# Substitutions in a minibinder against peptide-methionine (R)-S-oxide reductase

The target was peptide-methionine (R)-S-oxide reductase from Actinomycetes, possibly a single domain of the protein.

Target sequence: MTDFNLIADAEWRKRLSPEEYHVLRQGGTEPPGIGKYTNTTTEGVYSCRACGTELFRSTEKFESHCGWPSFFSPADSGKVIERQDTSLGMVRTEVLCANCGSHLGHVFAGEGYDTPTDLRYCINSICLDLDERPLE

Starting minibinder: MKRYELKVRPKDGEIIIRLEIEKGKMPKVELYDPEGLLSDLDVQEFKNAFHMLVANKLYKSDDDLDEKMKVNVKEFALEPGEEAEYEFREIQ

In silico complex, binder last:
């Protein structure tokens, strides 16, 4: 089993395109509305682009109209890490892949969505790979 | 279409954010950093991050936008633990 926490930064730069590296390893944010999964309704499983672990499922994806793929819950609470992010003059809750530590996006709470959790895991499309398949 | 200007006055400077909002369309966010507070940061990264932060309030609300922006901006700070000063108004 690969310990992604031991992978050196130079190796991440080889594994990822410059655009992927900027978001996954440097905490960047894609422009709104242009991500490949923003408006996707396809059934399937969303995995971490960096390490391949399952993060989200289409069953938790919802239309937030915010410009990024939005999920009201990860596939399993242990799949993501949440921590305070005070960068860029904002106080937010950053969402990281628990397996490899890659930046995924941010989570927002209490916004009034009619979903089971009223959470918006707002995830950069470039951080995800969708495996299209029927879910049980 | 309505236009708004948000001035965020962190300690020793300000950032100016202009919003163009039209029902049924994604808002346009413009950022002006005349004092170079973001000189080590990608201006586009700030615009994207700010959009992500406020997008729900801009899209969902049928209420007075000024009131919703007041709530959202109180959490906007350039330094940890700093409470941001701000000015939010409709513009031409």
């Amino acid at each position: 089993m690969t310990d992604f926490n031991l992978i050196a930064d130079a190796e991440w730069r080889k594994r990822l395109s410059p655009e992927e590296y900027h978001v996954l390893r440097q905490g960047g944010t894609e422009p709104p509305g242009i991500g490949k999964y923003t408006n996707t309704t396809t059934e399937g499983v969303y995995s971490c682009r960096a390490c391949g672990t399952e993060l989200f499922r289409s069953t938790e994806k919802f239309e937030s109209h915010c410009g990024w793929p939005s999920f009201f819950s990860p596939a399993d609470s242990g799949k993501v890490i949440e921590r305070q992010d005070t960068s860029l003059g904002m106080v937010r809750t950053e969402v990281l892949c628990a397996n490899c530590g890659s930046h995924l996006g941010h989570v927002f709470a209490g916004e009034g969505y009619d979903t089971p959790t009223d959470l918006r895991y707002c995830i950069n499309s470039i951080c995800l790979d969708l495996d299209e398949r029927p879910l049980e | 279409m309505k236009r708004y200007e948000l001035k965020v006055r962190p300690k020793d400077g300000e950032i100016i954010i202009r919003l163009e909002i039209e029902k049924g369309k994604m808002p346009k966010v413009e950022l002006y950093d005349p004092e170079g507070l973001l000189s080590d940061l990608d201006v586009q990264e700030f615009k994207n991050a700010f959009h992500m932060l406020v997008a729900n309030k801009l899209y969902k609300s049928d209420d007075d936008l000024d009131e919703k922006m007041k709530v959202n901006v109180k959490e906007f700070a350039l330094e940890p633990g700093e409470e941001a000063e701000y000015e939010f108004r409709e513009i031409q």

All structures and binding effects here were computed, and would need experiments to confirm them.

## M52Q

Taken alone, the M52Q variant was predicted to bind about as tightly as the starting design, which remained the baseline. M52, in the binder's first helix, lay against the target's W68, H106, F108 and C122, with a backbone hydrogen bond to R120. Glutamine, similarly long and flexible, kept all of this and added hydrogen bonds to the target's R92 and H106. These may only have repaid the cost of taking a polar amide out of water.

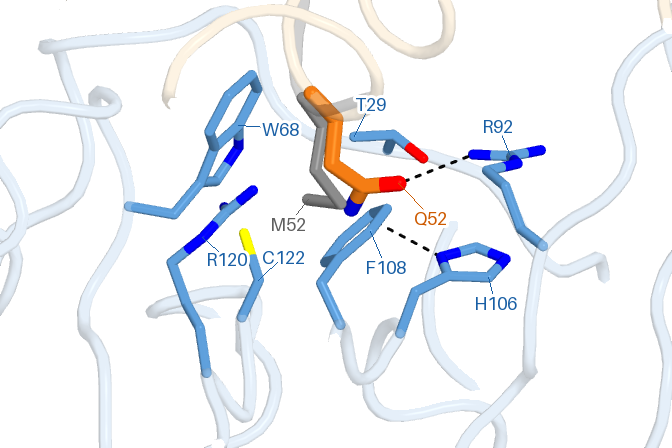
M52Q near the target's W68, R92, H106 and F108, with the old side chain gray, the new one orange and target residues blue. Throughout, dashed lines are the polar contacts of just the one model drawn; only those that persist from model to model count as bonds in the text.

## L41E and A55V

Applied to the baseline, L41E with A55V disfavored binding in the model. Both sites were in the first helix. L41 had no lasting contact, and glutamate only grazed the target's H22. Valine lost the contact A55 had made with the target's C66. Its branched side chain may have fitted poorly, though either substitution could have been responsible.

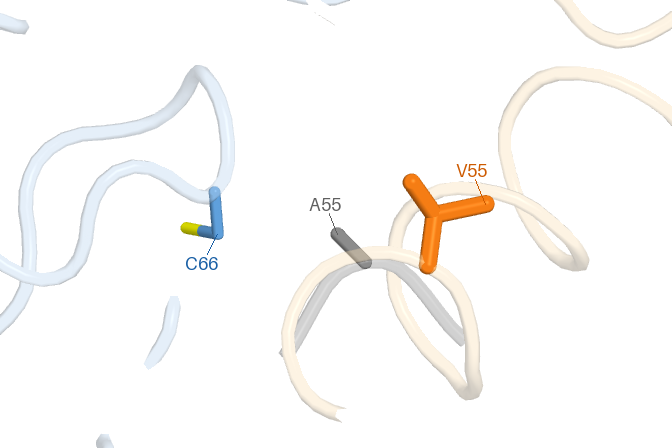
A55V beside the target's C66.

## F50H and Y59F

F50H with Y59F had essentially no effect on predicted binding. In the first helix, histidine gave up F50's contact with the target's M90. In the following loop, phenylalanine lacked Y59's hydroxyl and no longer hydrogen-bonded to or touched the target's H65. The binder shifted, however, and new contacts may have compensated, including a hydrogen bond from its H51 to the backbone of the target's C66.

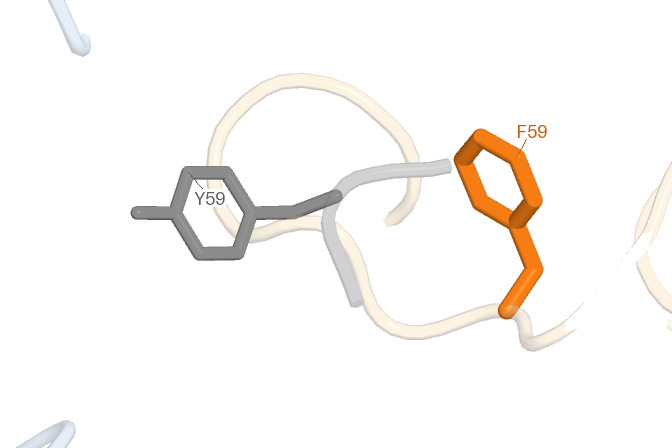
Y59F, with the old binder laid onto the new pose and no target residue close enough to draw.

## E45D and E75I

E45D with E75I was probably a neutral change for modelled binding. Aspartate, in the first helix, kept E45's hydrogen bond to the target's H22, but the shorter side chain no longer reached G28 or the backbone of T29. In the second helix, E75I came with the loss of a backbone hydrogen bond to the target's V91. Neither loss seemed critical.

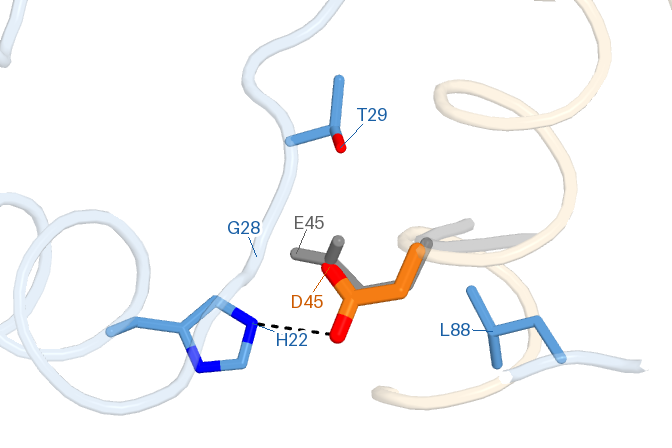
E45D with the target's H22, G28, T29 and L88.

## A55L and A77G

The variant carrying A55L and A77G was predicted to bind less tightly than the baseline. Like valine before it, leucine at 55 lost the target's C66. In the second helix, glycine lost A77's backbone hydrogen bonds with the target's G89 and M90, perhaps because it made the chain more flexible. Crowding at 55, loosening at 77 or both could explain the decline.

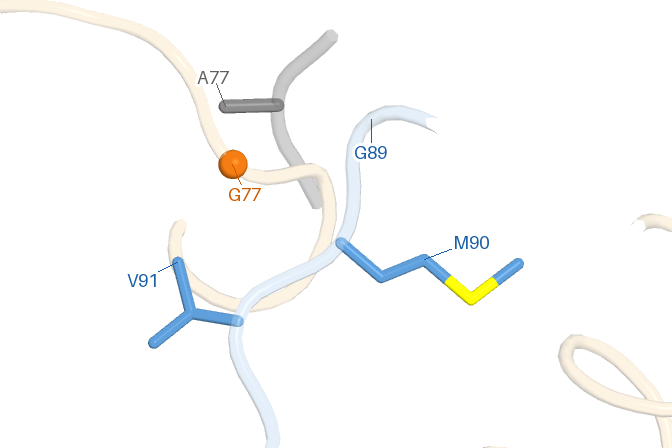
A77G alongside the target's G89, M90 and V91.

## M52L

Applied to the baseline, M52L disfavored predicted binding. Leucine still met the target's W68, H106, F108 and C122, but the backbone hydrogen bond to R120 disappeared, as did the bond between the binder's E75 and the target's V91. Since glutamine had been tolerated here, a slender, flexible shape seemed to matter more than hydrophobicity.

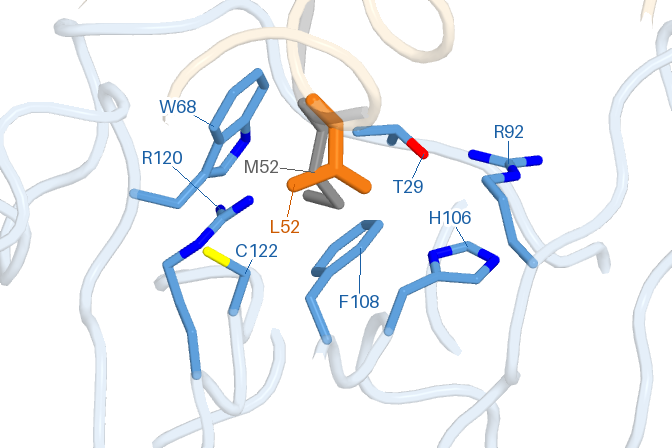
M52L among the target's W68, H106, F108, R120 and C122.

## L78I

L78I had no appreciable effect on computed binding. This binder loop residue had only brushed the target's L88 and G89, and isoleucine brushed just G89. The backbone bond between the binder's E75 and the target's V91 vanished here too, suggesting that its loss alone did not explain the M52L result.

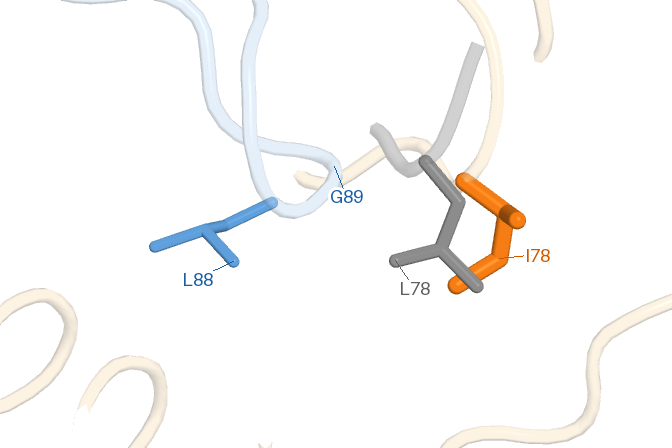
L78I near the target's L88 and G89.

## E45G and K60L

Together, E45G and K60L were probably neutral for predicted binding. Glycine gave up E45's contacts with the target's H22, G28 and T29. In the loop after the first helix, leucine could not replace K60's hydrogen bonds to the backbone of the target's E111 and G112. The binder moved, possibly making up the difference: its Q44 reached the target's P31, its H51 bonded to C66 and its M52 met R92.

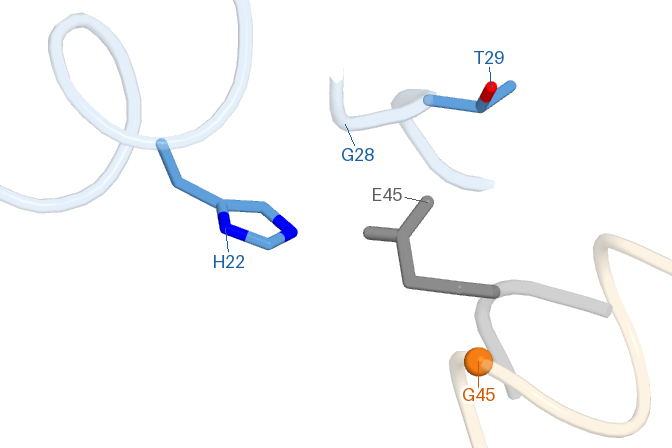
E45G with the target's H22, G28 and T29.

## N48H

On its own, N48H was expected to bind about as tightly as the baseline. N48, in the first helix, hydrogen-bonded to the backbone of the target's T29 and rested along T29, E30 and P31. Histidine, which can also donate a hydrogen bond, preserved that link and traded E30 for P32, apparently an even exchange.

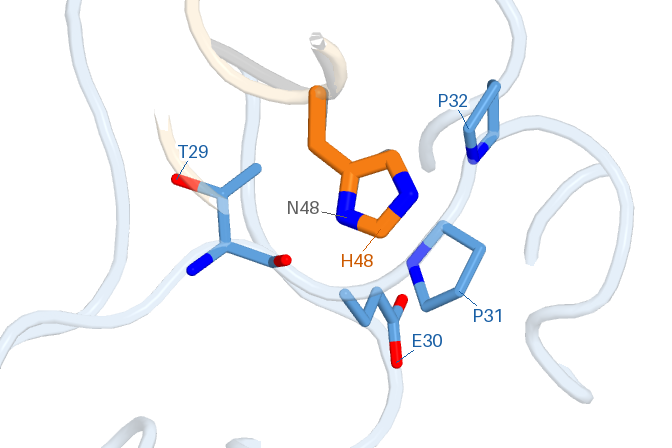
N48H along the target's T29, E30, P31 and P32.

## E45I and F46Y

Introducing E45I and F46Y into the baseline disfavored predicted binding. Isoleucine removed the carboxylate that had bonded to the target's H22, while tyrosine added a hydroxyl to the neighboring ring, which had lain against the target's hydrophobic L88 and M90. The variant could not be placed reliably on the target, so there were no trustworthy new contacts to explain the result.

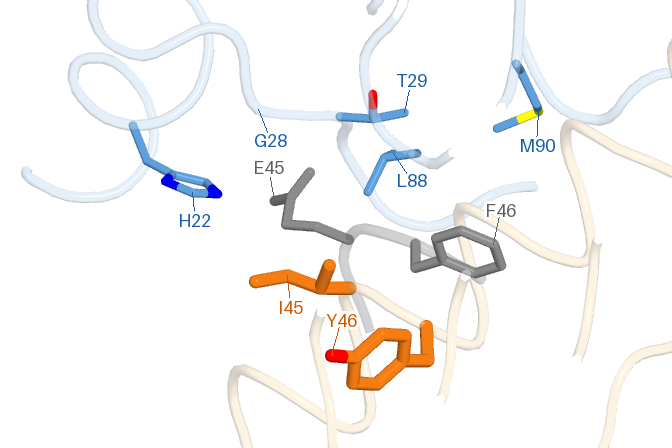
E45I and F46Y with the target's H22, G28, T29, L88 and M90.

## Y32W and N56S

Y32W with N56S was favorable for predicted binding, and this variant became the baseline. Position 32, in the binder's third strand, had no lasting target contact with either ring. In the first helix, N56 had touched the target's E111 and hydrogen-bonded to Y113. The smaller serine instead sat against F108 and bonded to R120.

The binder also shifted. Its Q44 met the target's P31, its H51 bonded to the C66 backbone and its L58 reached M90, while its F46 and A49 left M90 and its M52 left H106. Serine may have allowed a better seating, but an indirect contribution from W32 could not be excluded.

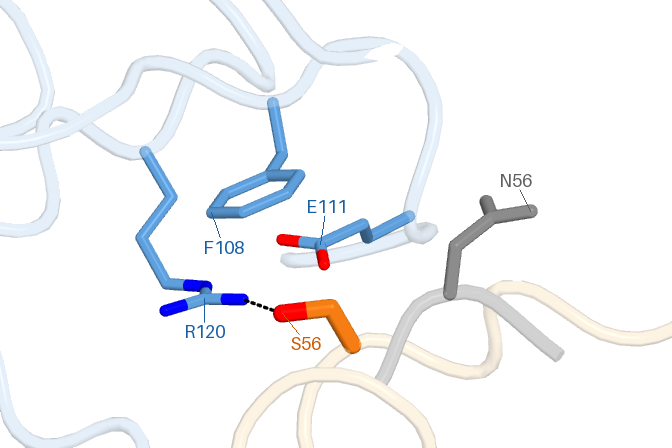
N56S near the target's F108, E111 and R120, with the old binder laid onto the new pose.

## E45H and N48W

E45H with N48W probably made a far worse binder, according to the predictions. Histidine lost E45's hydrogen bonds to the target's H22 and T29 and only skimmed L88. Tryptophan still touched the target's T29 but lacked N48's bond to its backbone. The binder's M26 and Q44 also came away from the target's P32 and P31, suggesting that this loop accommodated the two rings poorly.

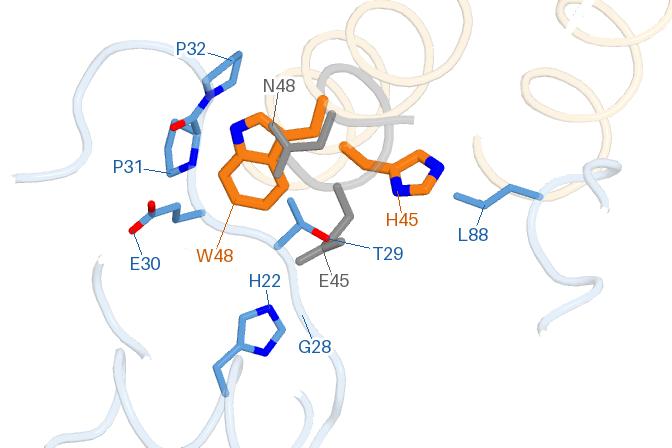
N48W and E45H with the target's H22, L88 and the G28 to P32 loop.

## M26H and P27Y

The M26H and P27Y variant was predicted to bind less tightly than the baseline. M26, in a binder loop, had nestled against the target's P32, G33 and G67, contacts that the shorter, more polar histidine lost. Next door, tyrosine exchanged proline's glancing contact with the target's H65 for one with C66. The pose changed, undoing the bond between the binder's H51 and the target's C66. Losing either methionine's reach or proline's rigidity could have contributed.

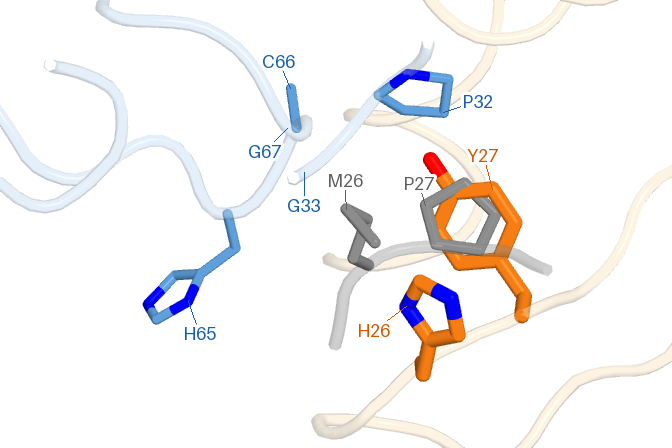
M26H and P27Y near the target's P32, G33, H65, C66 and G67.

## A49I and S56W

Applied to the baseline, A49I with S56W strongly disfavored binding in the model. Both enlarged small residues in the first helix: A49 had lightly touched the target's L88 and M90, and S56 had fitted beside F108 and R120. No dependable binding arrangement emerged, so crowding was a plausible but unconfirmed explanation.

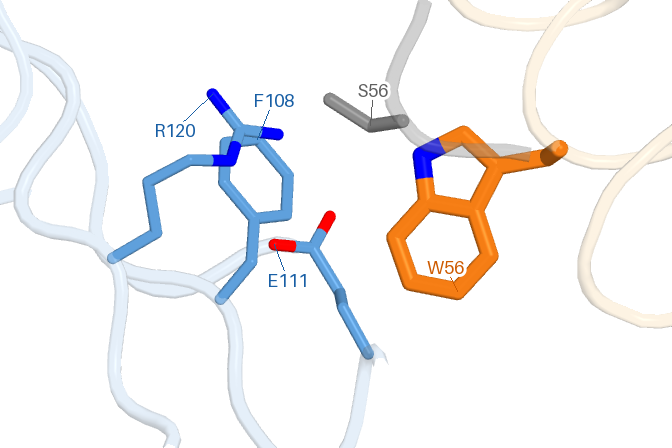
S56W near the target's F108, E111 and R120, with the variant laid onto the earlier design's pose.

## L41T and M52W

L41T with M52W was highly unfavorable for predicted binding. Threonine lost the contact that L41 now made with the target's H22. Tryptophan kept M52's partners on the target, W68 and F108, and added T29, H106 and C122, yet the binder's V71 separated from the target's L88 and G89. The rigid ring may have filled its site at the expense of the wider fit, although L41T could have shared the blame.

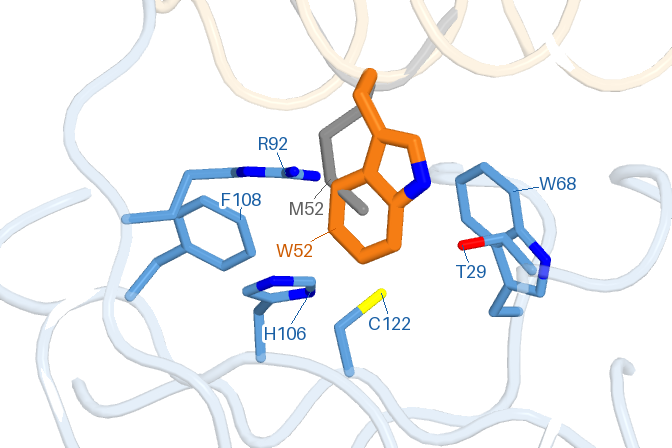
M52W among the target's T29, W68, H106, F108 and C122.

## G24N and S56F

G24N with S56F probably gave a worse binder in the model. Asparagine lost the faint contact between G24, in a binder loop, and the target's H65. Phenylalanine touched the target's E111 but gave up serine's contact with F108 and hydrogen bond to R120. The binder shifted, and its L58 left the target's M90 and R92. As with S56W, bulk at 56 was a likely cause but was not isolated.

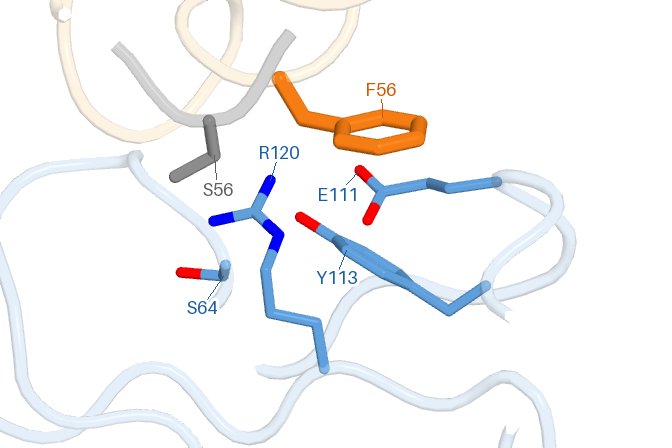
S56F near the target's E111, Y113 and R120, with the old binder laid onto the new pose.

## G24T and E45H

The G24T and E45H variant was expected to bind less tightly than the baseline. Threonine kept glycine's light contact with the target's H65, while histidine again lost the bonds to H22 and T29. The binder's V71 also let go of the target's L88 and G89. Because E45G had been tolerated earlier, an awkward fit for the ring, or the loss of a flexible glycine at 24, may have mattered more than the missing bonds.

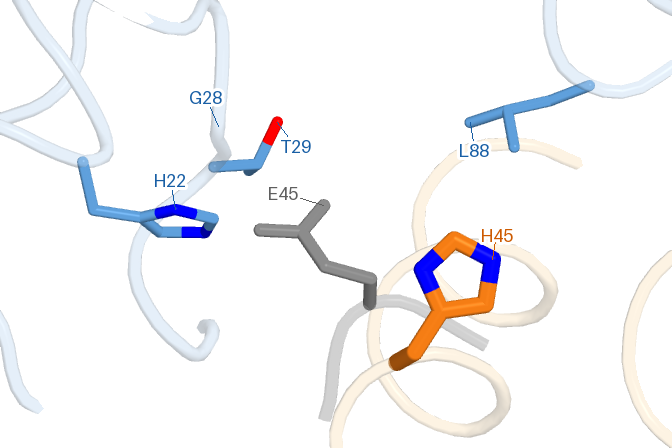
E45H with the target's H22, G28, T29 and L88.

## N72I

Applied to the baseline, N72I favored predicted binding and was carried forward. N72, in the second helix, had hydrogen-bonded to the backbone of the target's L88, which the nonpolar isoleucine only brushed. Elsewhere, the binder's M26 gained a backbone hydrogen bond with the target's H65, and its V71 lost G89. The local contacts did not explain the gain, which may have come from a subtle adjustment across the interface.

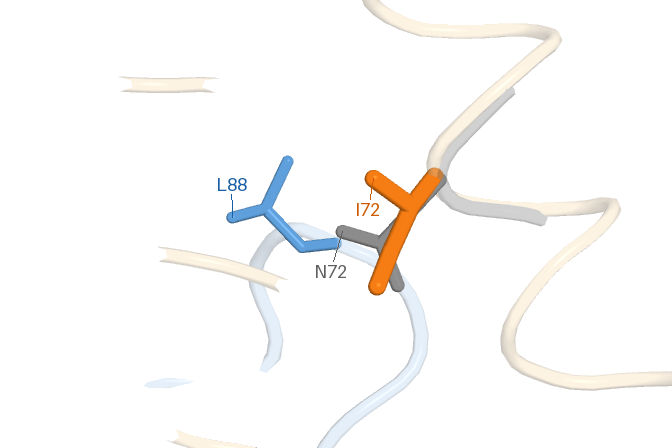
N72I beside the target's L88.

## The final design

The best design combined Y32W, N56S and N72I. It had a confidently modelled interface and was predicted to bind far better than the starting design.

Final minibinder: MKRYELKVRPKDGEIIIRLEIEKGKMPKVELWDPEGLLSDLDVQEFKNAFHMLVASKLYKSDDDLDEKMKVIVKEFALEPGEEAEYEFREIQ

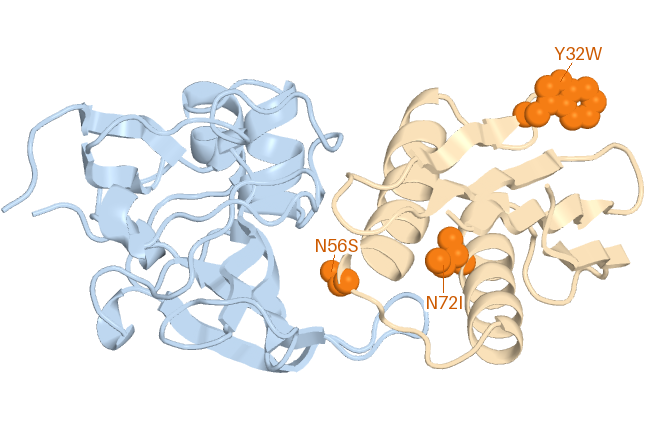
The final complex, with the target pale blue, the binder pale orange and side chains that differ from the start as orange spheres.

## What this target wants from a binder

The predictions favor an interface carried by the binder's first helix. At its center, position 52 suits a long, unbranched side chain against the target's W68 and F108: methionine or, in the starting design, glutamine. Small residues appear preferable nearby, with alanine at 55 against the target's C66 and serine at 56 beside F108 and R120.

Along the target's G28 to P32 loop, the models favor modestly sized polar residues. The binder's E45 and N48 bonded to the T29 backbone, and its Q44 touched P31, although position 45 also tolerated aspartate or glycine and 48 tolerated histidine. The binder's H51 bonded to the target's C66 backbone, while its M26 covered P32, G33 and G67.

On the other flank, the predicted interface was largely hydrophobic. The binder's L53 and L58 met the target's M90, and its V71, E75 and F76 met L88. Nearby, isoleucine was favored over asparagine at 72.

The predictions argue against leucine at 52. More tentatively, because these substitutions came in pairs, they discourage large aromatics at 48, 52 and 56, branched residues at 55, and histidine or isoleucine at 45. Throughout, the fit of the whole binder seemed to matter more than adding contacts at any one position.